Designing a minibinder against a Thermopetrobacter sulfite reductase

One lysine stood out on the target, a sulfite reductase from an unclassified Thermopetrobacter. It sat on a helix, and the starting 78-residue minibinder wrapped around it with two helices and the loop between them. Every structure and every verdict on binding that follows was computed, and none was measured.

The target sequence, possibly a single domain of the protein, was: MPTTIQHIIHPGATSDTPEFPDAPPEWSPAMAVERAKELGIEMTDEIREVIRVLQGAYRDEPEPPLRRLHDALEGRFAKQGGVKHLYAVFGRGPITAGCYLAGLQPPAGAVDQGFGSVA

The starting binder was: MSEEERREVERLFDEGYEEIYYALILIEPEASSRELTNITNDFLDNIDEVARELGISYIEALRRRIRDLRELAEALEQ

Predicted complex (target, then binder):
């Protein structure tokens, strides 16, 4: 093992997804489409942009607080009405749902009560 | 309010942030995105007054307030 951080993080494992330059390892656009179907969300270009913004924020900061993600989306979608618009587009909270589509762990608190499917 | 209770309130608030925001969209449909963000952040400050009025803990007041918002939002979704 090189370093303990290298063991946890896979910095060399990037997918070949030019549309999503900050995609986490093992994530693919097909996975996002499958997850959108699970949630009943239509995969649109606008939702792809949300995924890109969230992936970028996690690339810049490994555990961003929910408010920082909210602010990032507010800024990116200001012309469309800010994050309020995204609640309508997703039909639910765009941070939690967007992270699920983007292959990201949602911010602290949002995950503590939902340990995967293993009970 | 104790430091332990304060931390628990903040954790609960983070868990419910999007639920609060979404409920406020339905309750305050004329509010801008920035106004909704401010109201959501101020939600914690209003809980102190509710707790005092009802003679209950801050955590109990927060949980009740989130439930009331959710119920109101669900009624408005018709």
């Amino acid at each position: 093992m090189p370093t303990t951080i290298q063991h946890i993080i896979h910095p060399g494992a990037t997918s070949d997804t030019p549309e999503f330059p900050d995609a986490p390892p093992e994530w693919s656009p097909a996975m996002a489409v499958e997850r959108a179907k699970e949630l009943g969300i239509e995969m649109t270009d606008e939702i792809r942009e949300v995924i890109r913004v969230l992936q970028g924020a996690y690339r810049d900061e490994p555990e961003p607080p929910l408010r920082r993600l909210h602010d990032a989306l507010e800024g990116r979608f200001a012309k469309q009405g800010g994050v309020k618009h995204l609640y309508a587009v997703f039909g639910r909270g765009p941070i939690t749902a967007g992270c699920y589509l983007a292959g990201l762990q949602p911010p602290a608190g949002a995950v503590d009560q939902g340990f995967g499917s293993v009970a | 309010m104790s430091e332990e209770e304060r931390r628990e309130v903040e954790r609960l608030f983070d868990e419910g942030y999007e639920e609060i925001y979404y409920a406020l969209i339905l309750i305050e449909p004329e509010a801008s995105s920035r106004e909704l963000t401010n109201i959501t952040n101020d939600f914690l400050d209003n809980i102190d007054e509710v707790a005092r009025e009802l003679g209950i803990s801050y955590i109990e007041a927060l949980r009740r307030r989130i439930r009331d918002l959710r119920e109101l939002a669900e009624a408005l979704e018709q």

That lysine was Lys84. It hydrogen-bonded to the binder's loop backbone at Pro29 and Ala31, while binder Ser33, on the second helix, bonded to target Glu74 and the backbone of Val83 and Lys84. The binder's first helix laid Tyr17, Glu18, Tyr21, Tyr22 and Ile25 across a target surface that included Leu66, His70 and Tyr87. Each trial began from the best design so far and was compared with it.

Trial 1 combined p.Tyr22Phe with p.Ser33Ile, and computed binding went down sharply. No reliable complex emerged, so the new contacts were unknown. Isoleucine lacks the hydroxyl that suited serine to its polar niche beside target Lys84, which was a plausible cause, although binder position 22, against target Tyr87, lost a hydroxyl too.

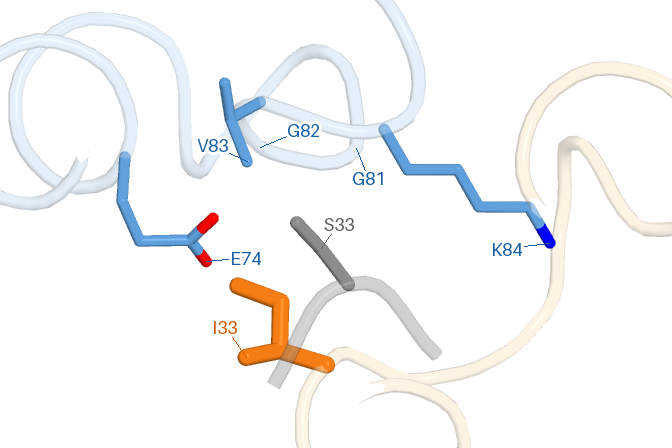
The p.Ser33Ile substitution beside target Glu74, Val83 and Lys84, with the old side chain gray, the new one orange and target residues blue. Here and below, any dashes link polar atoms that lie close in one sampled model; some don't hold up in repeat predictions, and the text doesn't count them.

In trial 2, p.Glu30Tyr and p.Ser33Pro gave a far poorer predicted binder, again without a dependable placement. Glu30, in the binder's loop, had only grazed target Lys84, so suspicion fell more on the proline, which has neither a hydroxyl nor a backbone NH to donate a hydrogen bond.

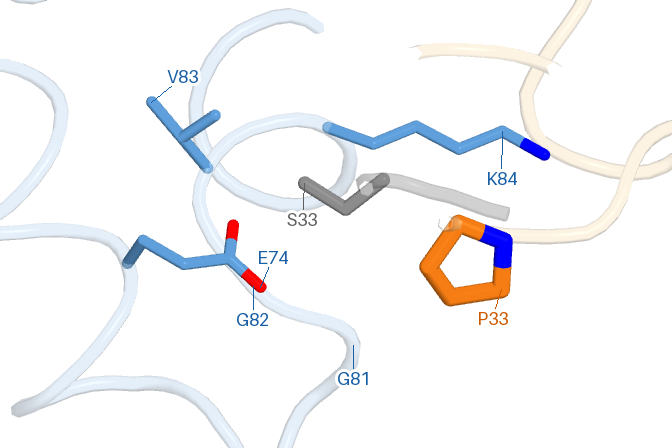
The p.Ser33Pro substitution, overlaid on the earlier pose near target Glu74, Val83 and Lys84.

Trial 3 made p.Glu15Lys and p.Tyr22Glu on the first helix, and ranked about level with the start. Lysine removed a negative charge from beside target Asp112 but hardly reached that residue, and glutamate rested against target Tyr87 as the tyrosine had. Either both changes mattered little or they cancelled, and neither was kept.

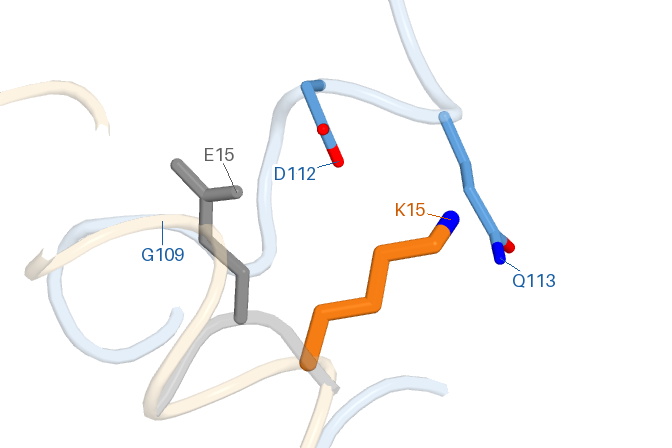
The p.Glu15Lys substitution near target Gly109, Asp112 and Gln113.

With p.Glu18Tyr and p.Leu36Lys, trial 4 scored far below the start, and its binding geometry was uncertain. Binder Glu18 had hydrogen-bonded to target Thr96 and the backbone of Ile95 and Thr96, where a ring may not have fitted. Binder Leu36 had leaned on target Lys84, so a lysine there may also have been repelled.

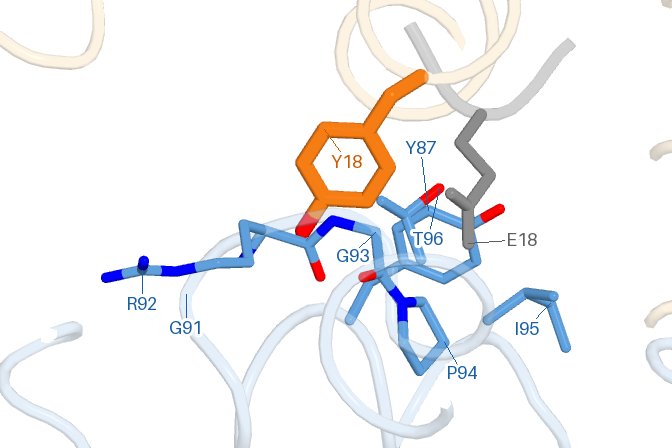
The p.Glu18Tyr substitution, overlaid on the earlier pose near target Tyr87, Ile95 and Thr96.

Trial 5 brought together p.Tyr17His, p.Glu18Trp and p.Tyr22Thr, and ranked far lower. These first-helix positions had covered target Leu66, His70 and Tyr87, and no trustworthy complex remained. Crowding at position 18 would fit both this trial and the previous one, though neither isolated it.

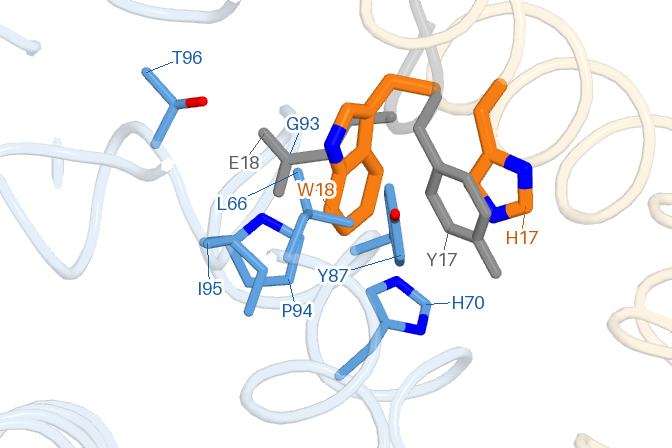
The p.Glu18Trp and p.Tyr17His substitutions, overlaid on the earlier pose near target Leu66, His70, Tyr87 and Thr96.

Trial 6 paired p.Glu18Gln with p.Tyr21Phe, and computed binding went up. Gln18 gave up the glutamate's hydrogen bonds and lay against target Leu66 and Ala110. Phe21 kept the tyrosine's contacts with target His70, Val83, Lys84 and Tyr87, suggesting that the ring was what this pocket needed. Elsewhere, new hydrogen bonds joined binder Asp14 to the target's Leu66 backbone, the binder's Arg34 backbone to target Glu74, and binder Thr37 to target His70. Shedding a charge and a hydroxyl may have made the helix easier to bury. Both substitutions were carried forward.

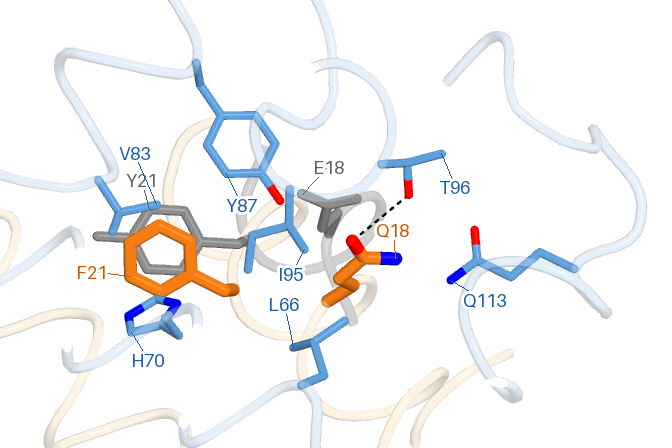
The p.Glu18Gln and p.Tyr21Phe substitutions among target Leu66, His70, Val83, Tyr87 and Thr96.

In trial 7, p.Arg65Met produced a far better predicted binder and was kept. Neither side chain at this third-helix position made lasting contact with the target, although the backbone of binder Gln18 gained a hydrogen bond to target Gln113. Methionine may have helped the binder's helices settle together, but the contacts did not explain so large a gain.

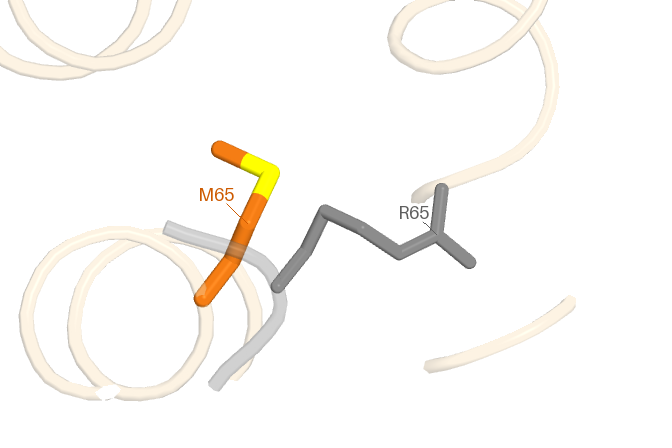
The p.Arg65Met substitution, with no target residue near enough to draw.

Trial 8, p.Arg52Lys with p.Glu74Arg, left computed binding essentially unchanged. Neither binder position, on the second and third helices respectively, engaged the target before or after, and the pair was set aside.

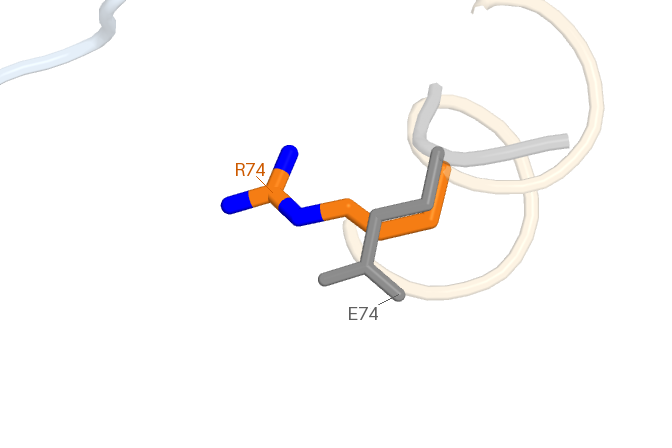
The binder's p.Glu74Arg substitution, with no target residue in range.

Trial 9 introduced p.Tyr22Phe, p.Glu30Asp and p.Glu77Arg, and scored below the best design so far. Binder Tyr22 had by then come to touch target Gln113 and Phe115 as well as Tyr87. Phenylalanine kept the aromatic neighbours but lost Gln113, and binder Gln18 lost its bond to that residue too. Asp30 stayed marginal, and a new bond from binder Arg77 to the target's Gly114 backbone did not make up the difference. The missing hydroxyl was a reasonable but unproven explanation.

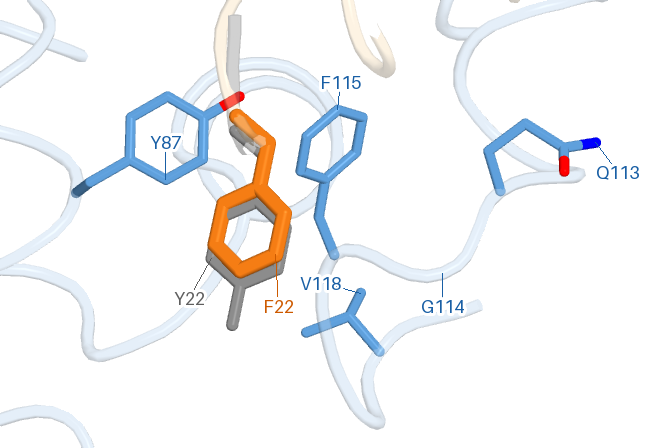
The p.Tyr22Phe substitution beside target Tyr87, Gln113, Gly114 and Phe115.

After p.Phe13Tyr, p.Asn41Tyr and p.Glu74Arg in trial 10, computed binding went down steeply. Target Arg67 lost its contact with binder position 13 and met the new Tyr41 on the second helix, while binder position 74 stayed clear. The binder shifted, and its Gln18 lost the bond to target Gln113. A bulky ring beside Arg67 may have encouraged that movement.

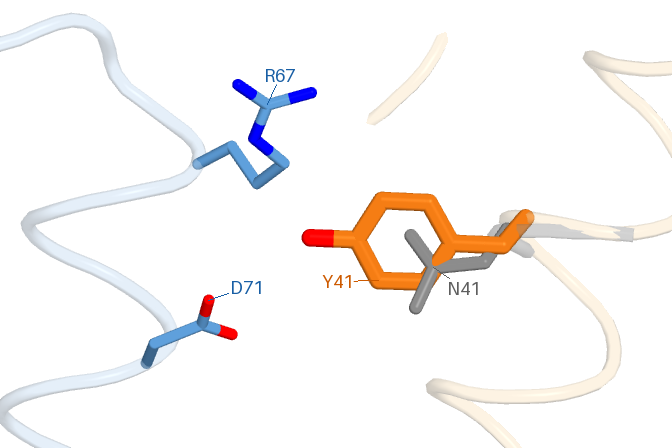
The p.Asn41Tyr substitution near target Arg67 and Asp71.

Trial 11 carried p.Tyr17Trp, p.Phe21Leu and p.Glu30Tyr, and ranked far lower, with no convincing arrangement on the target. Binder Tyr17 had lain across target Leu66, Arg67 and His70, and Phe21 had filled the adjoining pocket. Enlarging one ring and removing the other could have spoiled the fit, though the loop substitution could not be excluded.

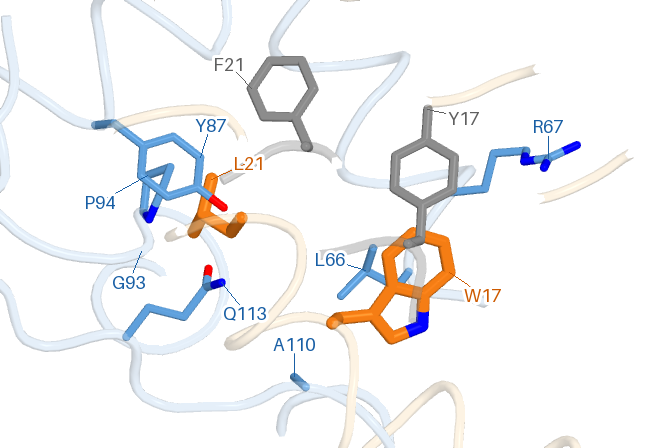
The p.Tyr17Trp and p.Phe21Leu substitutions, overlaid on the earlier pose near target Leu66, Arg67 and Tyr87.

The trial 12 variant, p.Gln18Leu with p.Asn41Tyr, was a much poorer predicted binder. Leucine touched target Leu66 and Ile95, but the glutamine's hydrogen bonds to target Val111 and Gln113 were gone, as was the bond from binder Asp14 to the Leu66 backbone. Position 18 seemed to need a polar tip. However, Tyr41 again met target Arg67 and may have shared the blame.

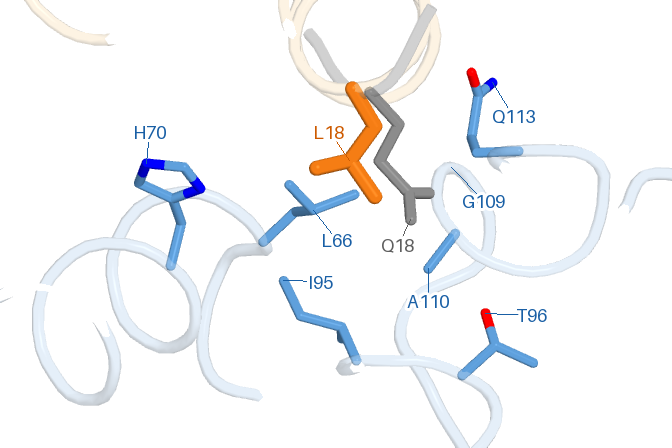
The p.Gln18Leu substitution among target Leu66, Ile95, Ala110 and Gln113.

Trial 13 made p.Asp14Thr alone and scored far below the best design so far. The aspartate, on the first helix, had hydrogen-bonded to the backbone of target Leu66. Threonine touched Leu66 and Ala108 without replacing that bond, the binder moved, and its Gln18 lost the bonds to target Val111 and Gln113. In this background, aspartate apparently helped hold the helix in register.

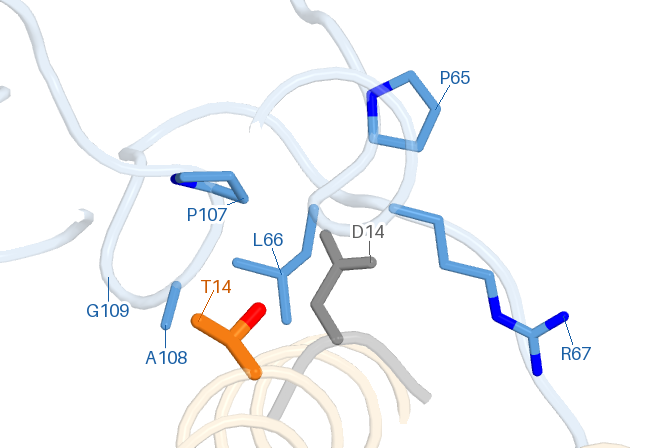
The p.Asp14Thr substitution near target Leu66, Ala108 and Gly109.

With p.Tyr22Ser in trial 14, computed binding went down. Serine still reached target Tyr87 but not Gln113 or Phe115, and binder Gln18 again lost its bonds to Val111 and Gln113. The long tyrosine side chain probably helped keep this target loop gathered against the first helix.

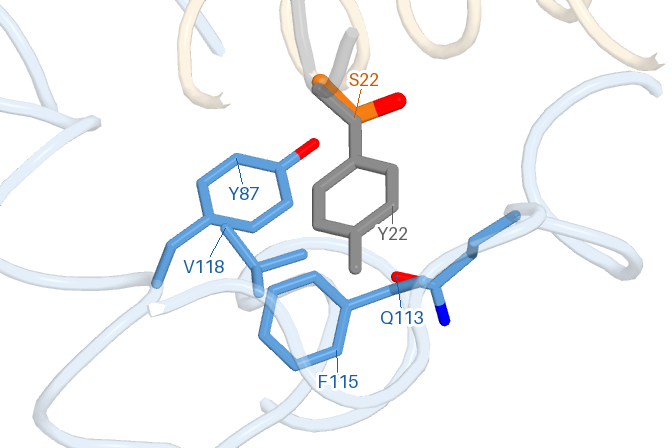
The p.Tyr22Ser substitution beside target Tyr87, Gln113 and Phe115.

Trial 15 joined p.Phe21Ile to p.Glu77Phe and ranked much lower, leaving the binder's placement in doubt. Binder Glu77 had merely brushed target Phe115, whereas Phe21 had been central. As with leucine earlier, a branched aliphatic chain may have been a poor stand-in for a flat ring between target His70 and Tyr87, although neither was tested alone.

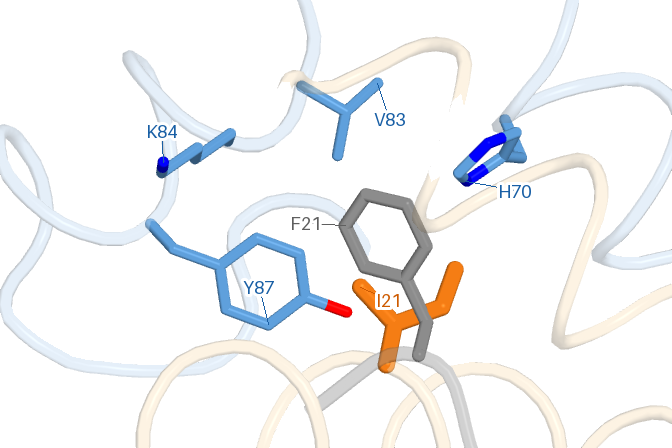
The p.Phe21Ile substitution among target His70, Val83, Lys84 and Tyr87.

In trial 16, p.Leu36Gln and p.Leu44Phe made a far poorer predicted binder, with no reliable complex. Of these second-helix leucines, Leu36 had only skimmed target Lys84 and Leu44 had no regular target partner. The contacts explained little, and disturbed packing within the binder was one possibility.

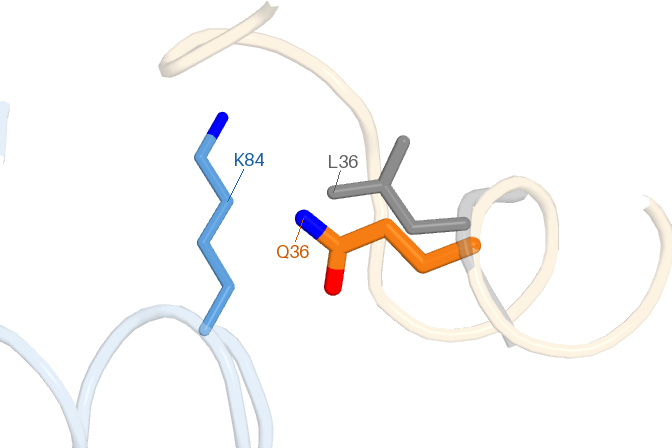
The p.Leu36Gln substitution, overlaid on the earlier pose beside target Lys84.

Trial 17 took p.Glu74Arg by itself and scored about the same as the best design so far, so it was not kept. The binder residue remained away from the target. This suggested that the loss in trial 10 had come from one or both new tyrosines.

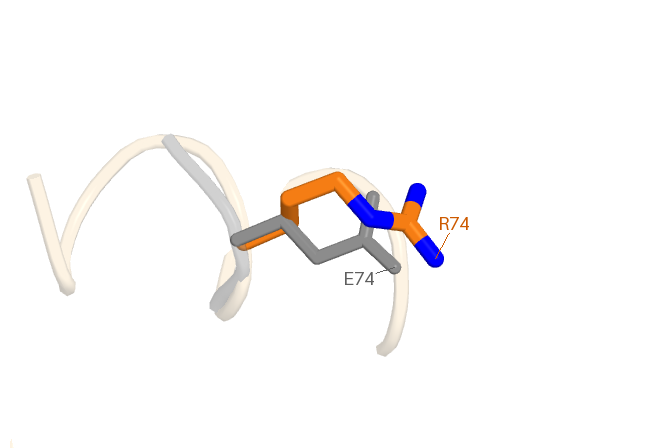
The binder's p.Glu74Arg substitution, too far from the target for any of its residues to appear.

Trial 18 combined p.Phe13Glu, p.Asp14Thr and p.Glu19Gln, ranked higher, and became the best design so far. Position 13 let go of target Arg67. Thr14 again lacked the aspartate's bond to target Leu66, but this time it nestled along the target loop from Pro107 to Ala110 and bonded to the Ala108 backbone. Gln19 hydrogen-bonded to target Gln113, which the glutamate had scarcely reached, while binder Gln18 lost its bond to Gln113 and gained one to target Thr96. A substitution that had been very costly alone thus belonged to a favourable trio, perhaps because its neighbours let the helix sit differently against the loop.

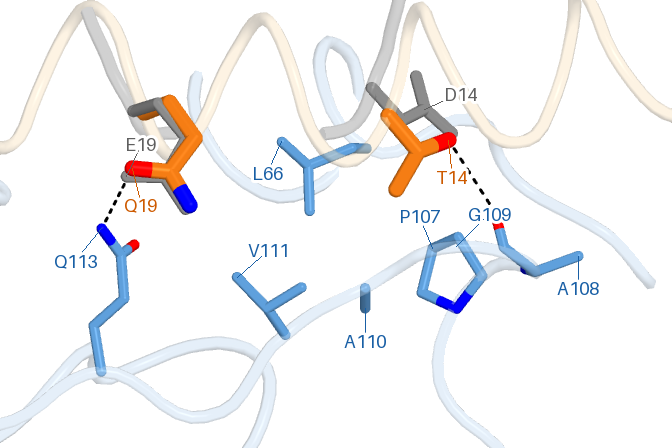
The p.Asp14Thr and p.Glu19Gln substitutions near target Leu66, Pro107, Ala108, Val111 and Gln113.

In trial 19, p.Tyr17His left computed binding about where it was. Histidine covered target Leu66, Arg67 and His70 as tyrosine had, so a smaller ring seemed sufficient, and the substitution looked a less likely culprit for trial 5. It was not carried forward.

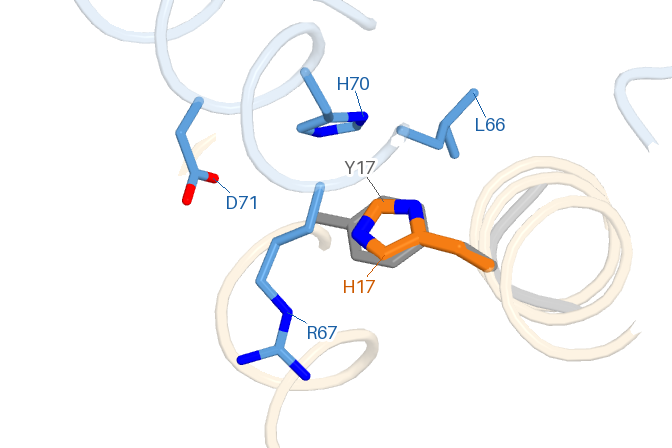
The p.Tyr17His substitution beside target Leu66, Arg67, His70 and Asp71.

The best design overall came from trial 18 and was a far better predicted binder than the start. It carried p.Phe13Glu, p.Asp14Thr, p.Glu18Gln, p.Glu19Gln, p.Tyr21Phe and p.Arg65Met.

Its sequence was: MSEEERREVERLETEGYQQIFYALILIEPEASSRELTNITNDFLDNIDEVARELGISYIEALRRMIRDLRELAEALEQ

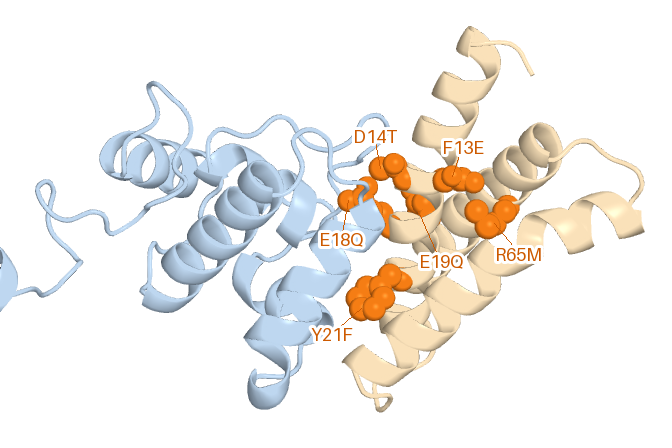
The whole final complex, with the target pale blue, the binder pale orange and side chains that differ from the start as orange spheres.

So what did this target want? The predictions favoured an aromatic face on the binder's first helix: phenylalanine at 21 between target His70 and Tyr87, tyrosine at 22 reaching from Tyr87 to the loop around Phe115, and tyrosine or histidine at 17. Beside that face they favoured neutral hydrogen-bonding side chains, with glutamine at 18, and threonine at 14 when accompanied by Glu13 and Gln19. Away from the interface, they strongly preferred methionine to arginine at 65.

The best design also retained the grip on target Lys84 through the binder's Ile25, loop backbone and small, polar Ser33, while binder Thr37 bonded to target His70 and binder Asp45 formed a salt bridge with target Arg67. The predictions argued against serine at 22 and against threonine at 14 on its own. Less certainly, because the substitutions came in groups, they argued against large rings or leucine at 18, aliphatic chains at 21, isoleucine or proline at 33, tyrosine at 41, and replacing the leucines at 36 and 44.